A minibinder against an HPt domain-containing protein from Nitrosopumilus sp.

The starting design is a 94-residue helical minibinder that lays its second and third helices against an HPt domain-containing protein from Nitrosopumilus sp. Nothing here was made or assayed; every structure and outcome is computed.

Target sequence: MSDEFIKIATEEINEEISELDKLLSTCQNDANIFSSADKFQQHTHKIKGLSPMMGKEELDSFSAILDSLLKKMIGGMTINGIFNDMRDSVSLMKQSMSEPDCDLAEIKSRISKSLNNLK

Starting design: NELLRYADESDRPSLAAMQSQVEAIEIHRARGERGEAESRMRLLLRVLARVLEERGDRELARALRRAARRDPGERERRVEEGIEAVREARRRRR

Modelled complex:
């Protein structure tokens, strides 16, 4: 690829996903996600901002929903099953960066449902 | 769209992406969403600075990073300057 702007934006996103993965490895359960929600949100915020720079519309919309959920958790909300949902989310974000037909619809629907139930 | 008018085919995705971010920033400003506009501008400066650094434009890359971190009044000017520098370097390599 001769397009350095998109290449650099891609590298930035992959670095943020790697940091999410590293942070997740320090977690064992939902409570650990809750206590680190602010750290997770710092990375999802950047992924949300960077995704449009490389034209990844599905990653953009997914990261925005996940970012919103994390903001709610920072505000004190709790969600059963968030550890598994976060693990699946990070795994699918990684997959979406290298596999053009990676489908984010199912995980997006799960996160959206959790977000809507908090209202 | 001025950035796309004479772009080489291999440069068009990057130029389109940069223009899209400038447009998103302008939309946020028009809506009074200053925090969102500044957040997008800082991320755009971060990516542009890294592109310029990899091309050897270390002085300009440093200036873009400074604007992103410390000087909100300089951000728009540095975004324009960074985009132009990336465009100029690509055209000369052709």
């Amino acid at each position: 690829m001769s397009d350095e702007f998109i290449k650099i934006a891609t590298e930035e996103i992959n670095e943020e996903i790697s940091e999410l993965d590293k942070l997740l490895s320090t977690c064992q359960n939902d409570a650990n996600i809750f206590s680190s929600a602010d750290k997770f949100q710092q990375h999802t915020h950047k992924i949300k901002g960077l995704s449009p720079m490389m034209g990844k519309e599905e990653l953009d919309s997914f990261s925005a929903i996940l970012d919103s959920l994390l903001k709610k958790m920072i505000g004190g909300m709790t969600i059963n099953g968030i550890f598994n949902d976060m693990r699946d989310s990070v795994s699918l974000m990684k997959q979406s960066m290298s596999e053009p037909d990676c489908d984010l619809a199912e995980i997006k629907s799960r996160i959206s449902k959790s977000l809507n139930n908090l209202k | 769209n001025e950035l796309l008018r004479y772009a080489d085919e291999s440069d068009r995705p990057s130029l389109a992406a940069m223009q899209s971010q400038v447009e998103a920033i302008e939309i946020h400003r028009a809506r009074g969403e200053r925090g969102e506009a500044e957040s997008r501008m800082r991320l755009l400066l971060r990516v542009l600075a890294r592109v310029l650094e990899e091309r050897g434009d270390r002085e300009l890359a440093r200036a873009l990073r400074r604007a992103a971190r410390r000087d909100p009044g300089e951000r728009e000017r540095r975004v324009e300057e960074g985009i132009e520098a990336v465009r100029e370097a690509r055209r000369r390599r052709r």

Binder A17, M18, L44, V47 and L48 gather around target F5, while Q21 rests on target M53 and L43 on target G49. Along helix 3, R46 and R50 face an acidic stretch formed by target E11, E12, E15 and E16. Residues belong to the binder unless marked as the target's.

The first step is V51P/R55L, in helix 3, where V51 touches target E4 and I8 and R55 pairs with target E4. Predicted binding is much weaker, with no reliable placement on the target. Proline may distort the helix, though the missing salt bridge could also matter.

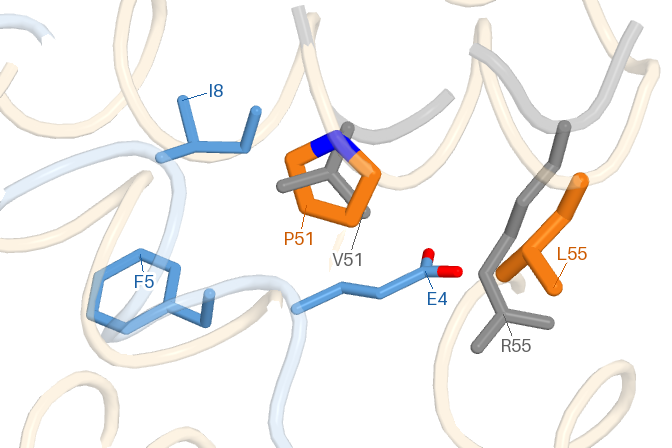
V51P/R55L overlaid on the earlier pose, with old side chains gray, new ones orange, and target E4, F5 and I8 blue. In every panel, a dashed line is a polar contact in that particular model; the discussion ignores those that don't recur across predictions.

Q21V changes the helix 2 glutamine resting on target M53. The predicted loss is large, and the complex becomes uncertain. Valine is short, branched and less comfortable in a helix, so it probably cannot reproduce glutamine's fit.

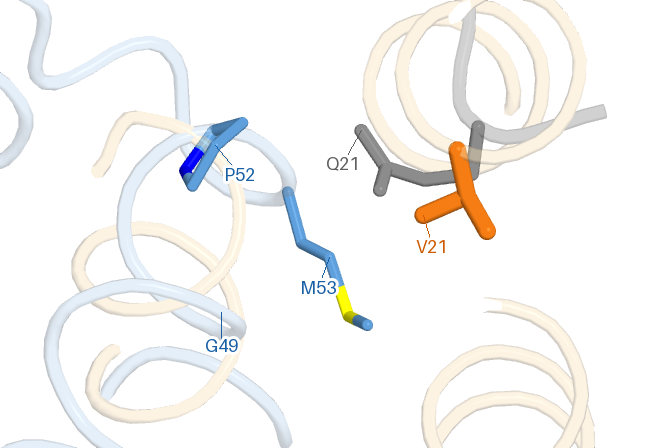
Q21V on the earlier pose, beside target G49, P52 and M53.

In E54R/R90Q, the old E54 lies on target I8, close to the like charge of target E11, while R90 in helix 5 grazes the target's N-terminus. The modelled interaction gets stronger, making this the working design. R54 keeps the packing and bridges to target E11, despite nearby target K7, and Q90 meets target M1. Turning repulsion into attraction is a plausible cause, but neither substitution is isolated.

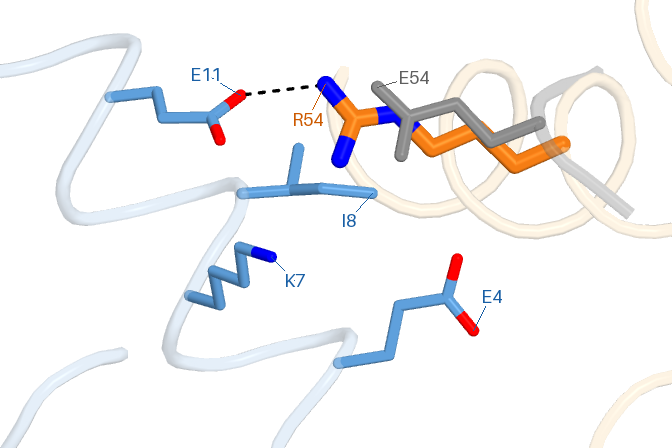
E54R with target E4, K7, I8 and E11.

M18Q/L44V/V51E alters three residues touching target F5, with L44 also on target M53 and V51 on target E4 and I8. Predicted binding falls sharply. No dependable pose emerges, perhaps because the hydrophobic cluster is eroded and an acid is placed beside target E4.

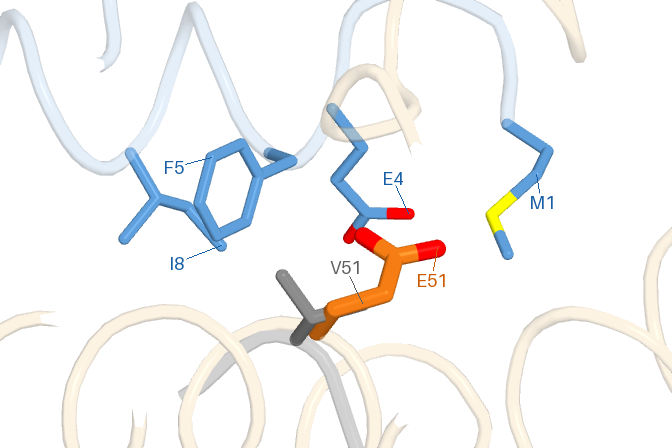
V51E on the earlier pose, near target E4, F5 and I8.

Next is G82V, at a helix 5 position without lasting target contact. It brings a predicted gain and is carried forward. V82 also stays off the target; elsewhere S14 gains packing on target F5, while L43 leaves target K46 and V47 leaves target M53. These shifts do not clearly explain the gain.

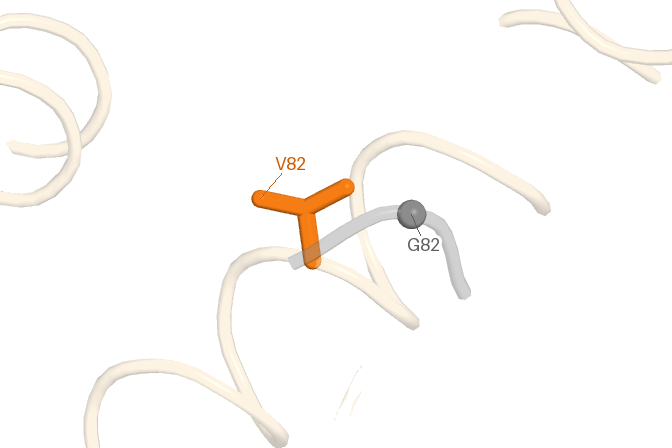
G82V, with the old binder overlaid on the new pose and no target residue nearby.

E36K/R46L/R50I lies along helix 3. E36 has no steady partner, R46 pairs with target E12 and E16, and R50 lies across target I8 and E12, bridging to target E11, E12 and E15. The modelled interaction gets far weaker, leaving no trustworthy pose. Stripping both arginines from the acidic stretch is a likely contributor.

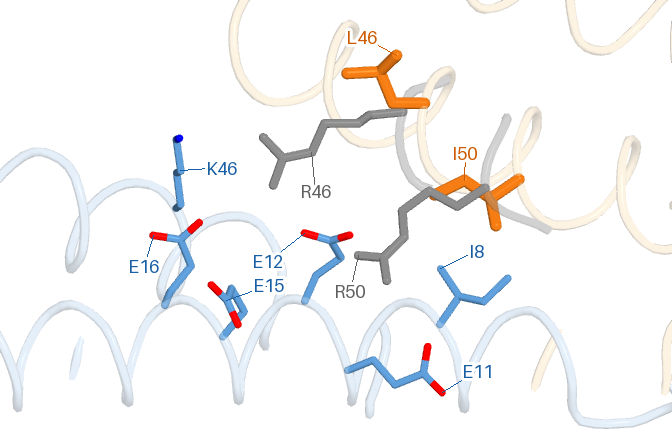
R46L/R50I with target I8, E11, E12, E15, E16 and K46.

S14V/R46N/R50H replaces the same salt-bridging arginines along with S14, which in helix 2 hydrogen-bonds to the backbone of target F5 and I6. Again there is a large predicted loss and no settled complex. These polar replacements may not suffice for the acids, but valine also removes the serine hydroxyl.

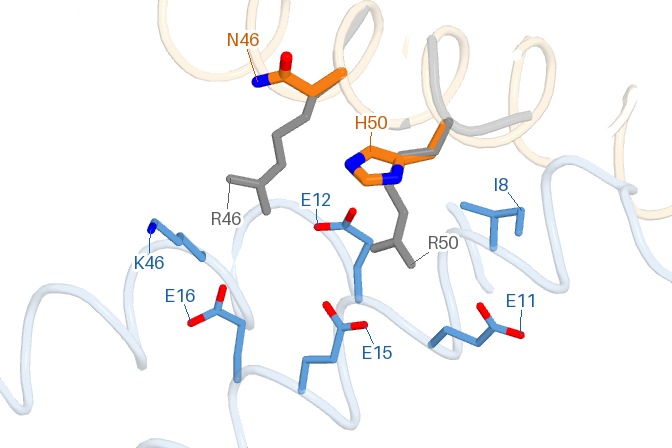
R46N/R50H on the earlier pose, facing target E11, E12, E15 and E16.

V51G removes a side chain now lying against target F5 and I8. Predicted binding is stronger, and glycine joins the working design. G51 only skims the target, and S14 loses its packing on target F5, but E9 and D11 gain backbone hydrogen bonds with target S2, and D11 meets target D3. The freed space may let the target's N-terminus settle differently.

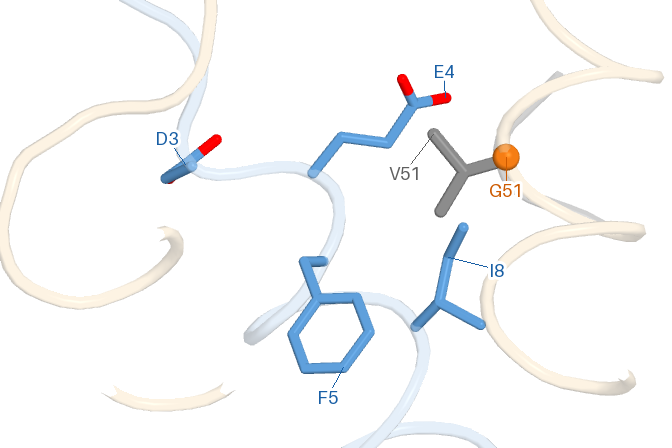
V51G with target D3, E4, F5 and I8.

In E9K/S14M, the old E9 in helix 1 bonds backbone to backbone with target S2, and S14 bonds to the backbone of target I6. The result is a large predicted loss, with the docking unresolved. Methionine cannot replace the hydroxyl and may crowd the site, although the charge reversal could contribute.

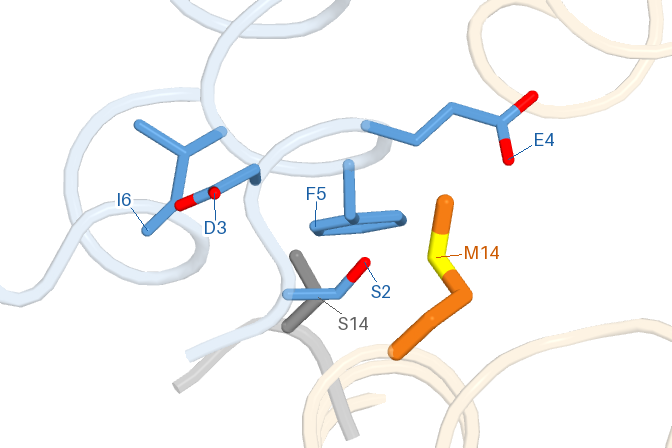
S14M beside target S2 through I6.

Y6K/D8N/R40F changes Y6, which leans on target F5 from helix 1, plus D8 and R40, which brush target M1 and target G49 and P52, respectively. Predicted binding is much weaker. No convincing pose remains; losing the aromatic ring beside target F5 is one possible cause.

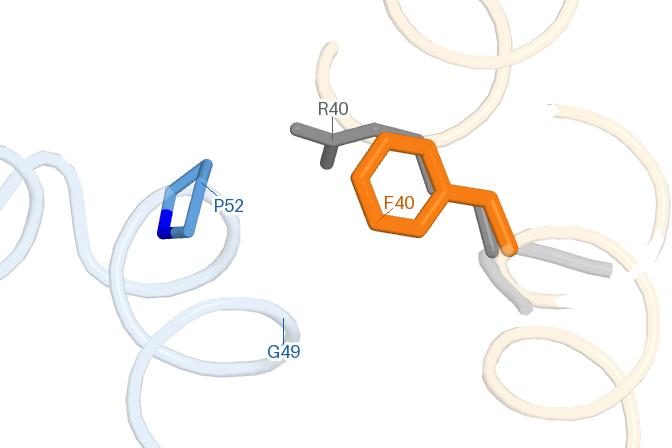
R40F on the earlier pose, near target G49 and P52.

G51R puts a long, positive side chain where glycine skims target E4 and I8. The modelled interaction weakens greatly and loses its defined pose. Despite the nearby acid, there is probably too little room for arginine.

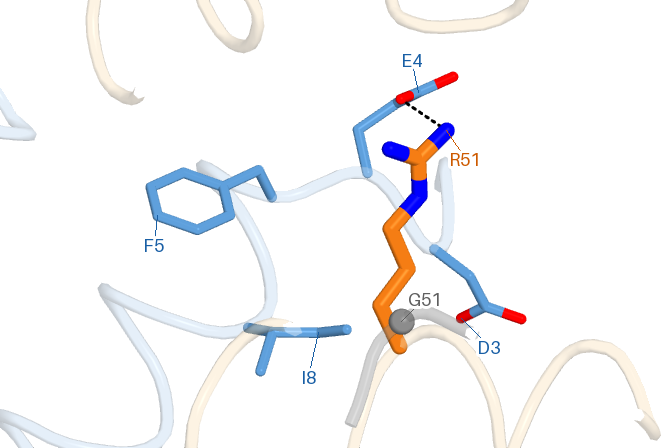
G51R with target D3, E4, F5 and I8.

R50M replaces the arginine bridging to target E11, E12 and E15. Predicted binding is essentially unchanged, and the working design keeps R50. Methionine loses the salt bridges but preserves packing on target I8 and E12, suggesting that a long side chain matters more here than charge. That turns suspicion toward R46 in the earlier combinations, without proving its role.

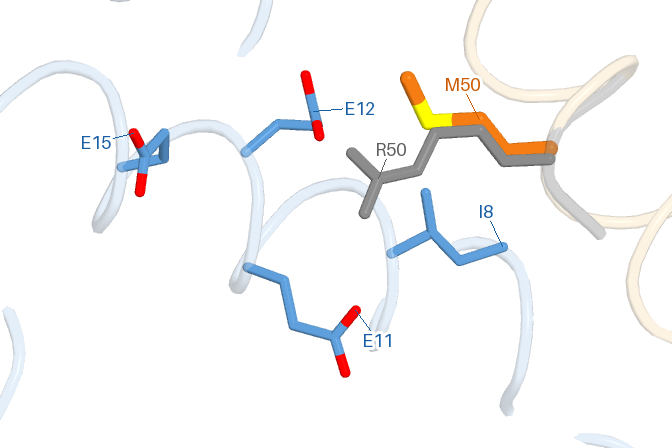
R50M with target I8, E11, E12 and E15.

G51K returns to the glycine beside target E4 and I8. A large predicted loss follows, without a credible docking. Since lysine and arginine both fare badly and glycine outperforms valine, space seems to govern this position.

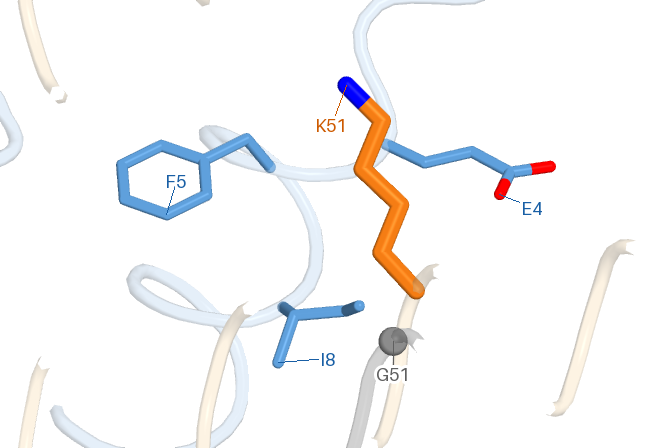
G51K with target E4, F5 and I8.

E33D shortens an acid in the loop before helix 3 that has no steady target partner. The modelled interaction gets stronger, and D33 is kept. It makes no lasting contact either, but A24 now meets target P52, R40 target G49 and S14 target F5, while the backbone bonds to target S2 disappear. The effect is presumably indirect, through a shift in seating.

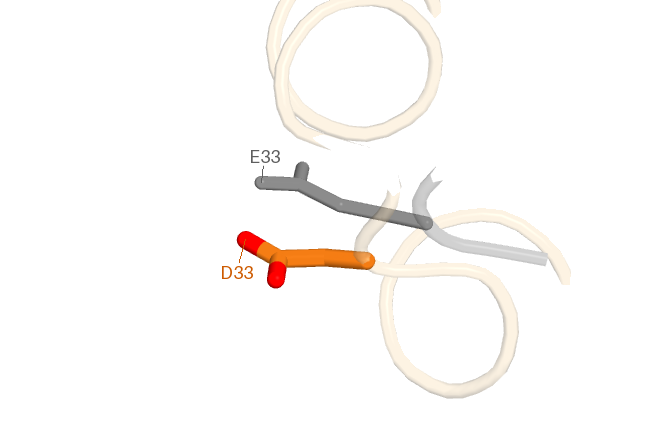
E33D, with no target residue close enough to show.

S14A/E36K/L48Q involves the serine bonded to the backbone of target F5 and I6, a glutamate now paired with target K48, and a leucine on target F5. Predicted binding drops steeply, and the binder finds no clear seat. Any of the three could be responsible: a hydroxyl goes, a charge reverses, and a hydrophobic contact turns polar.

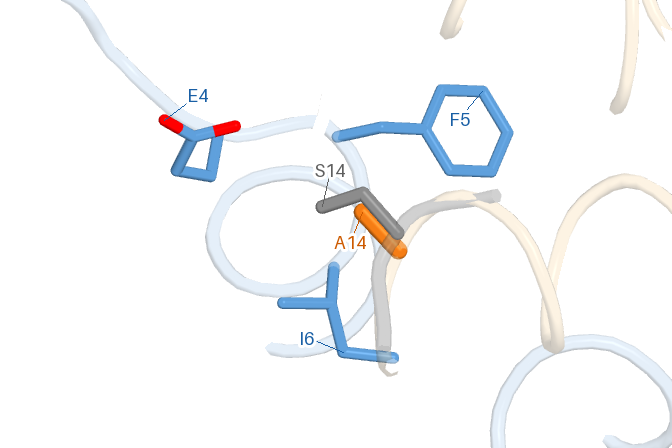
S14A on the earlier pose, beside target E4, F5 and I6.

E36Q alone neutralizes the partner of target K48. Predicted binding is weaker. Q36 holds no steady contact, and the packing gained with D33 disappears as the bonds to target S2 return. Glutamine is about the size of glutamate, so the charge probably anchors this end of helix 3.

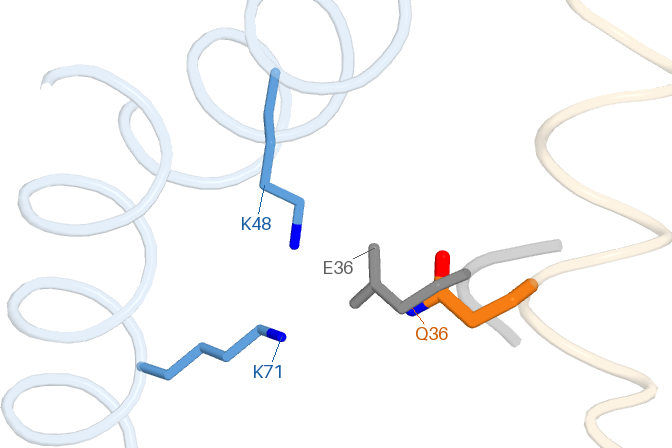
E36Q with target K48 and K71.

D11R/S14L changes a loop aspartate lying against the like-charged target E4, together with the serine that bonds to the target's backbone. The predicted loss is large, with no reliable pose. Although arginine might relieve the repulsion, leucine cannot make serine's hydrogen bonds, and the two effects cannot be separated.

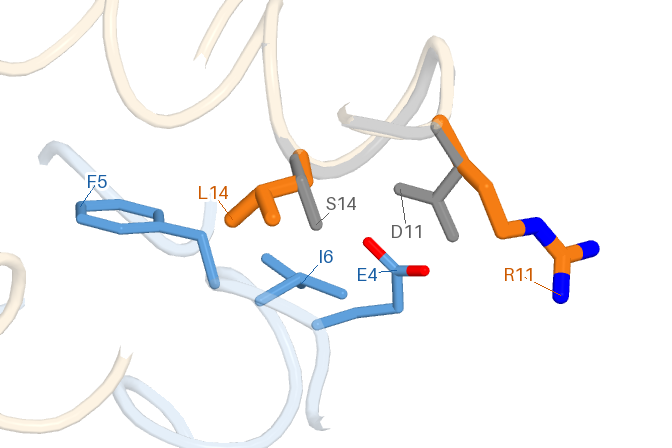
D11R/S14L on the earlier pose, near target E4, F5 and I6.

In Y6V/R54K, the tyrosine touches target F5, and the arginine lies on target D3 and I8 while pairing with target E11. The modelled interaction gets weaker. K54 keeps the salt bridge but not the packing; V6 still reaches target F5, though A17 and L44 no longer do, and S14 loses its bond to target I6. Both smaller side chains may fill the interface less well.

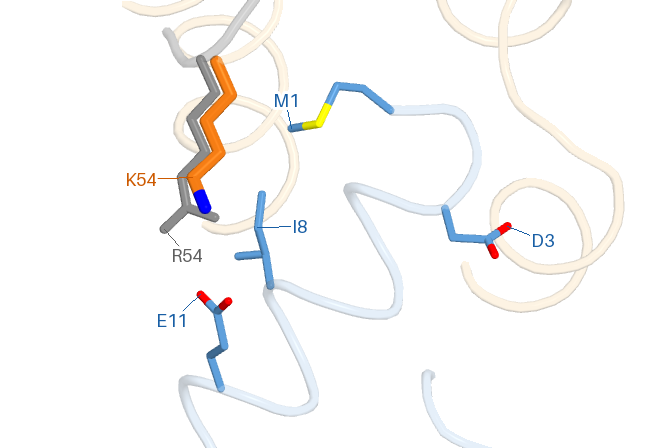
R54K with target M1, D3, I8 and E11.

R42E/Q90L/R94Q alters positions in helix 3, helix 5 and the tail, none now in steady contact with the target. There is a predicted gain, and all three are kept. The new residues also lack steady partners, but Y6 gains a hydrogen bond to target E4, E9 regains its backbone bond with target S2, and D11 meets target M1. The contacts do not reveal which substitution is responsible.

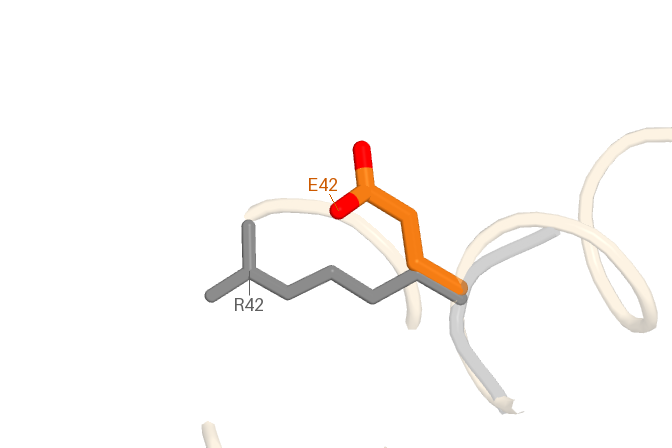
R42E, with no target residue close enough to show.

This last working design is the best overall, differing from the start by E33D/R42E/V51G/E54R/G82V/R90L/R94Q. Its predicted binding is far stronger than the starting design's, and its interface is modelled with confidence.

Final design: NELLRYADESDRPSLAAMQSQVEAIEIHRARGDRGEAESRMELLLRVLARGLERRGDRELARALRRAARRDPGERERRVEEVIEAVREALRRRQ

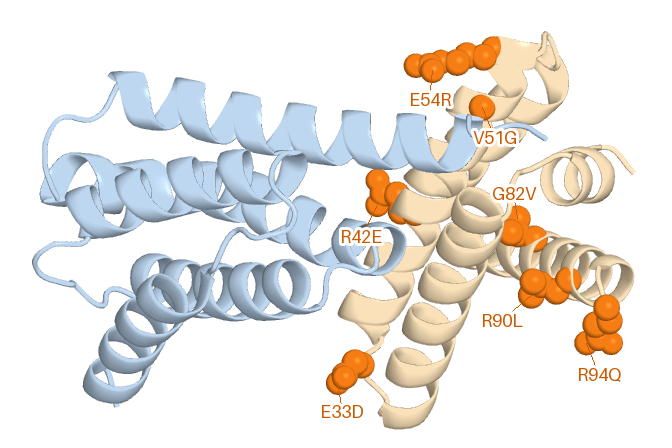
The final complex, with the target pale blue, the binder pale orange and side chains that differ from the start as orange spheres.

The predictions favor a binder that surrounds target F5 with hydrophobic side chains, here Y6, A17, M18, L44, V47 and L48. Beside that cluster they favor glutamine at 21, lying on target M53 and bonding to the backbone of target G49, and apparently serine at 14, though it is never changed alone. Position 51 does best as glycine.

Around this core, they favor an acid at 36 for target K48 and K71, probably arginine at 46 for target E12, and arginine at 54, which both covers target I8 and pairs with target E11. Position 50 accepts arginine or methionine, and positions off the interface, such as 33 and 82, can help indirectly. The predictions argue against long, charged side chains at 51, valine at 21, neutralizing 36, and combinations that remove both arginines at 46 and 50 or make the pocket for target F5 more polar.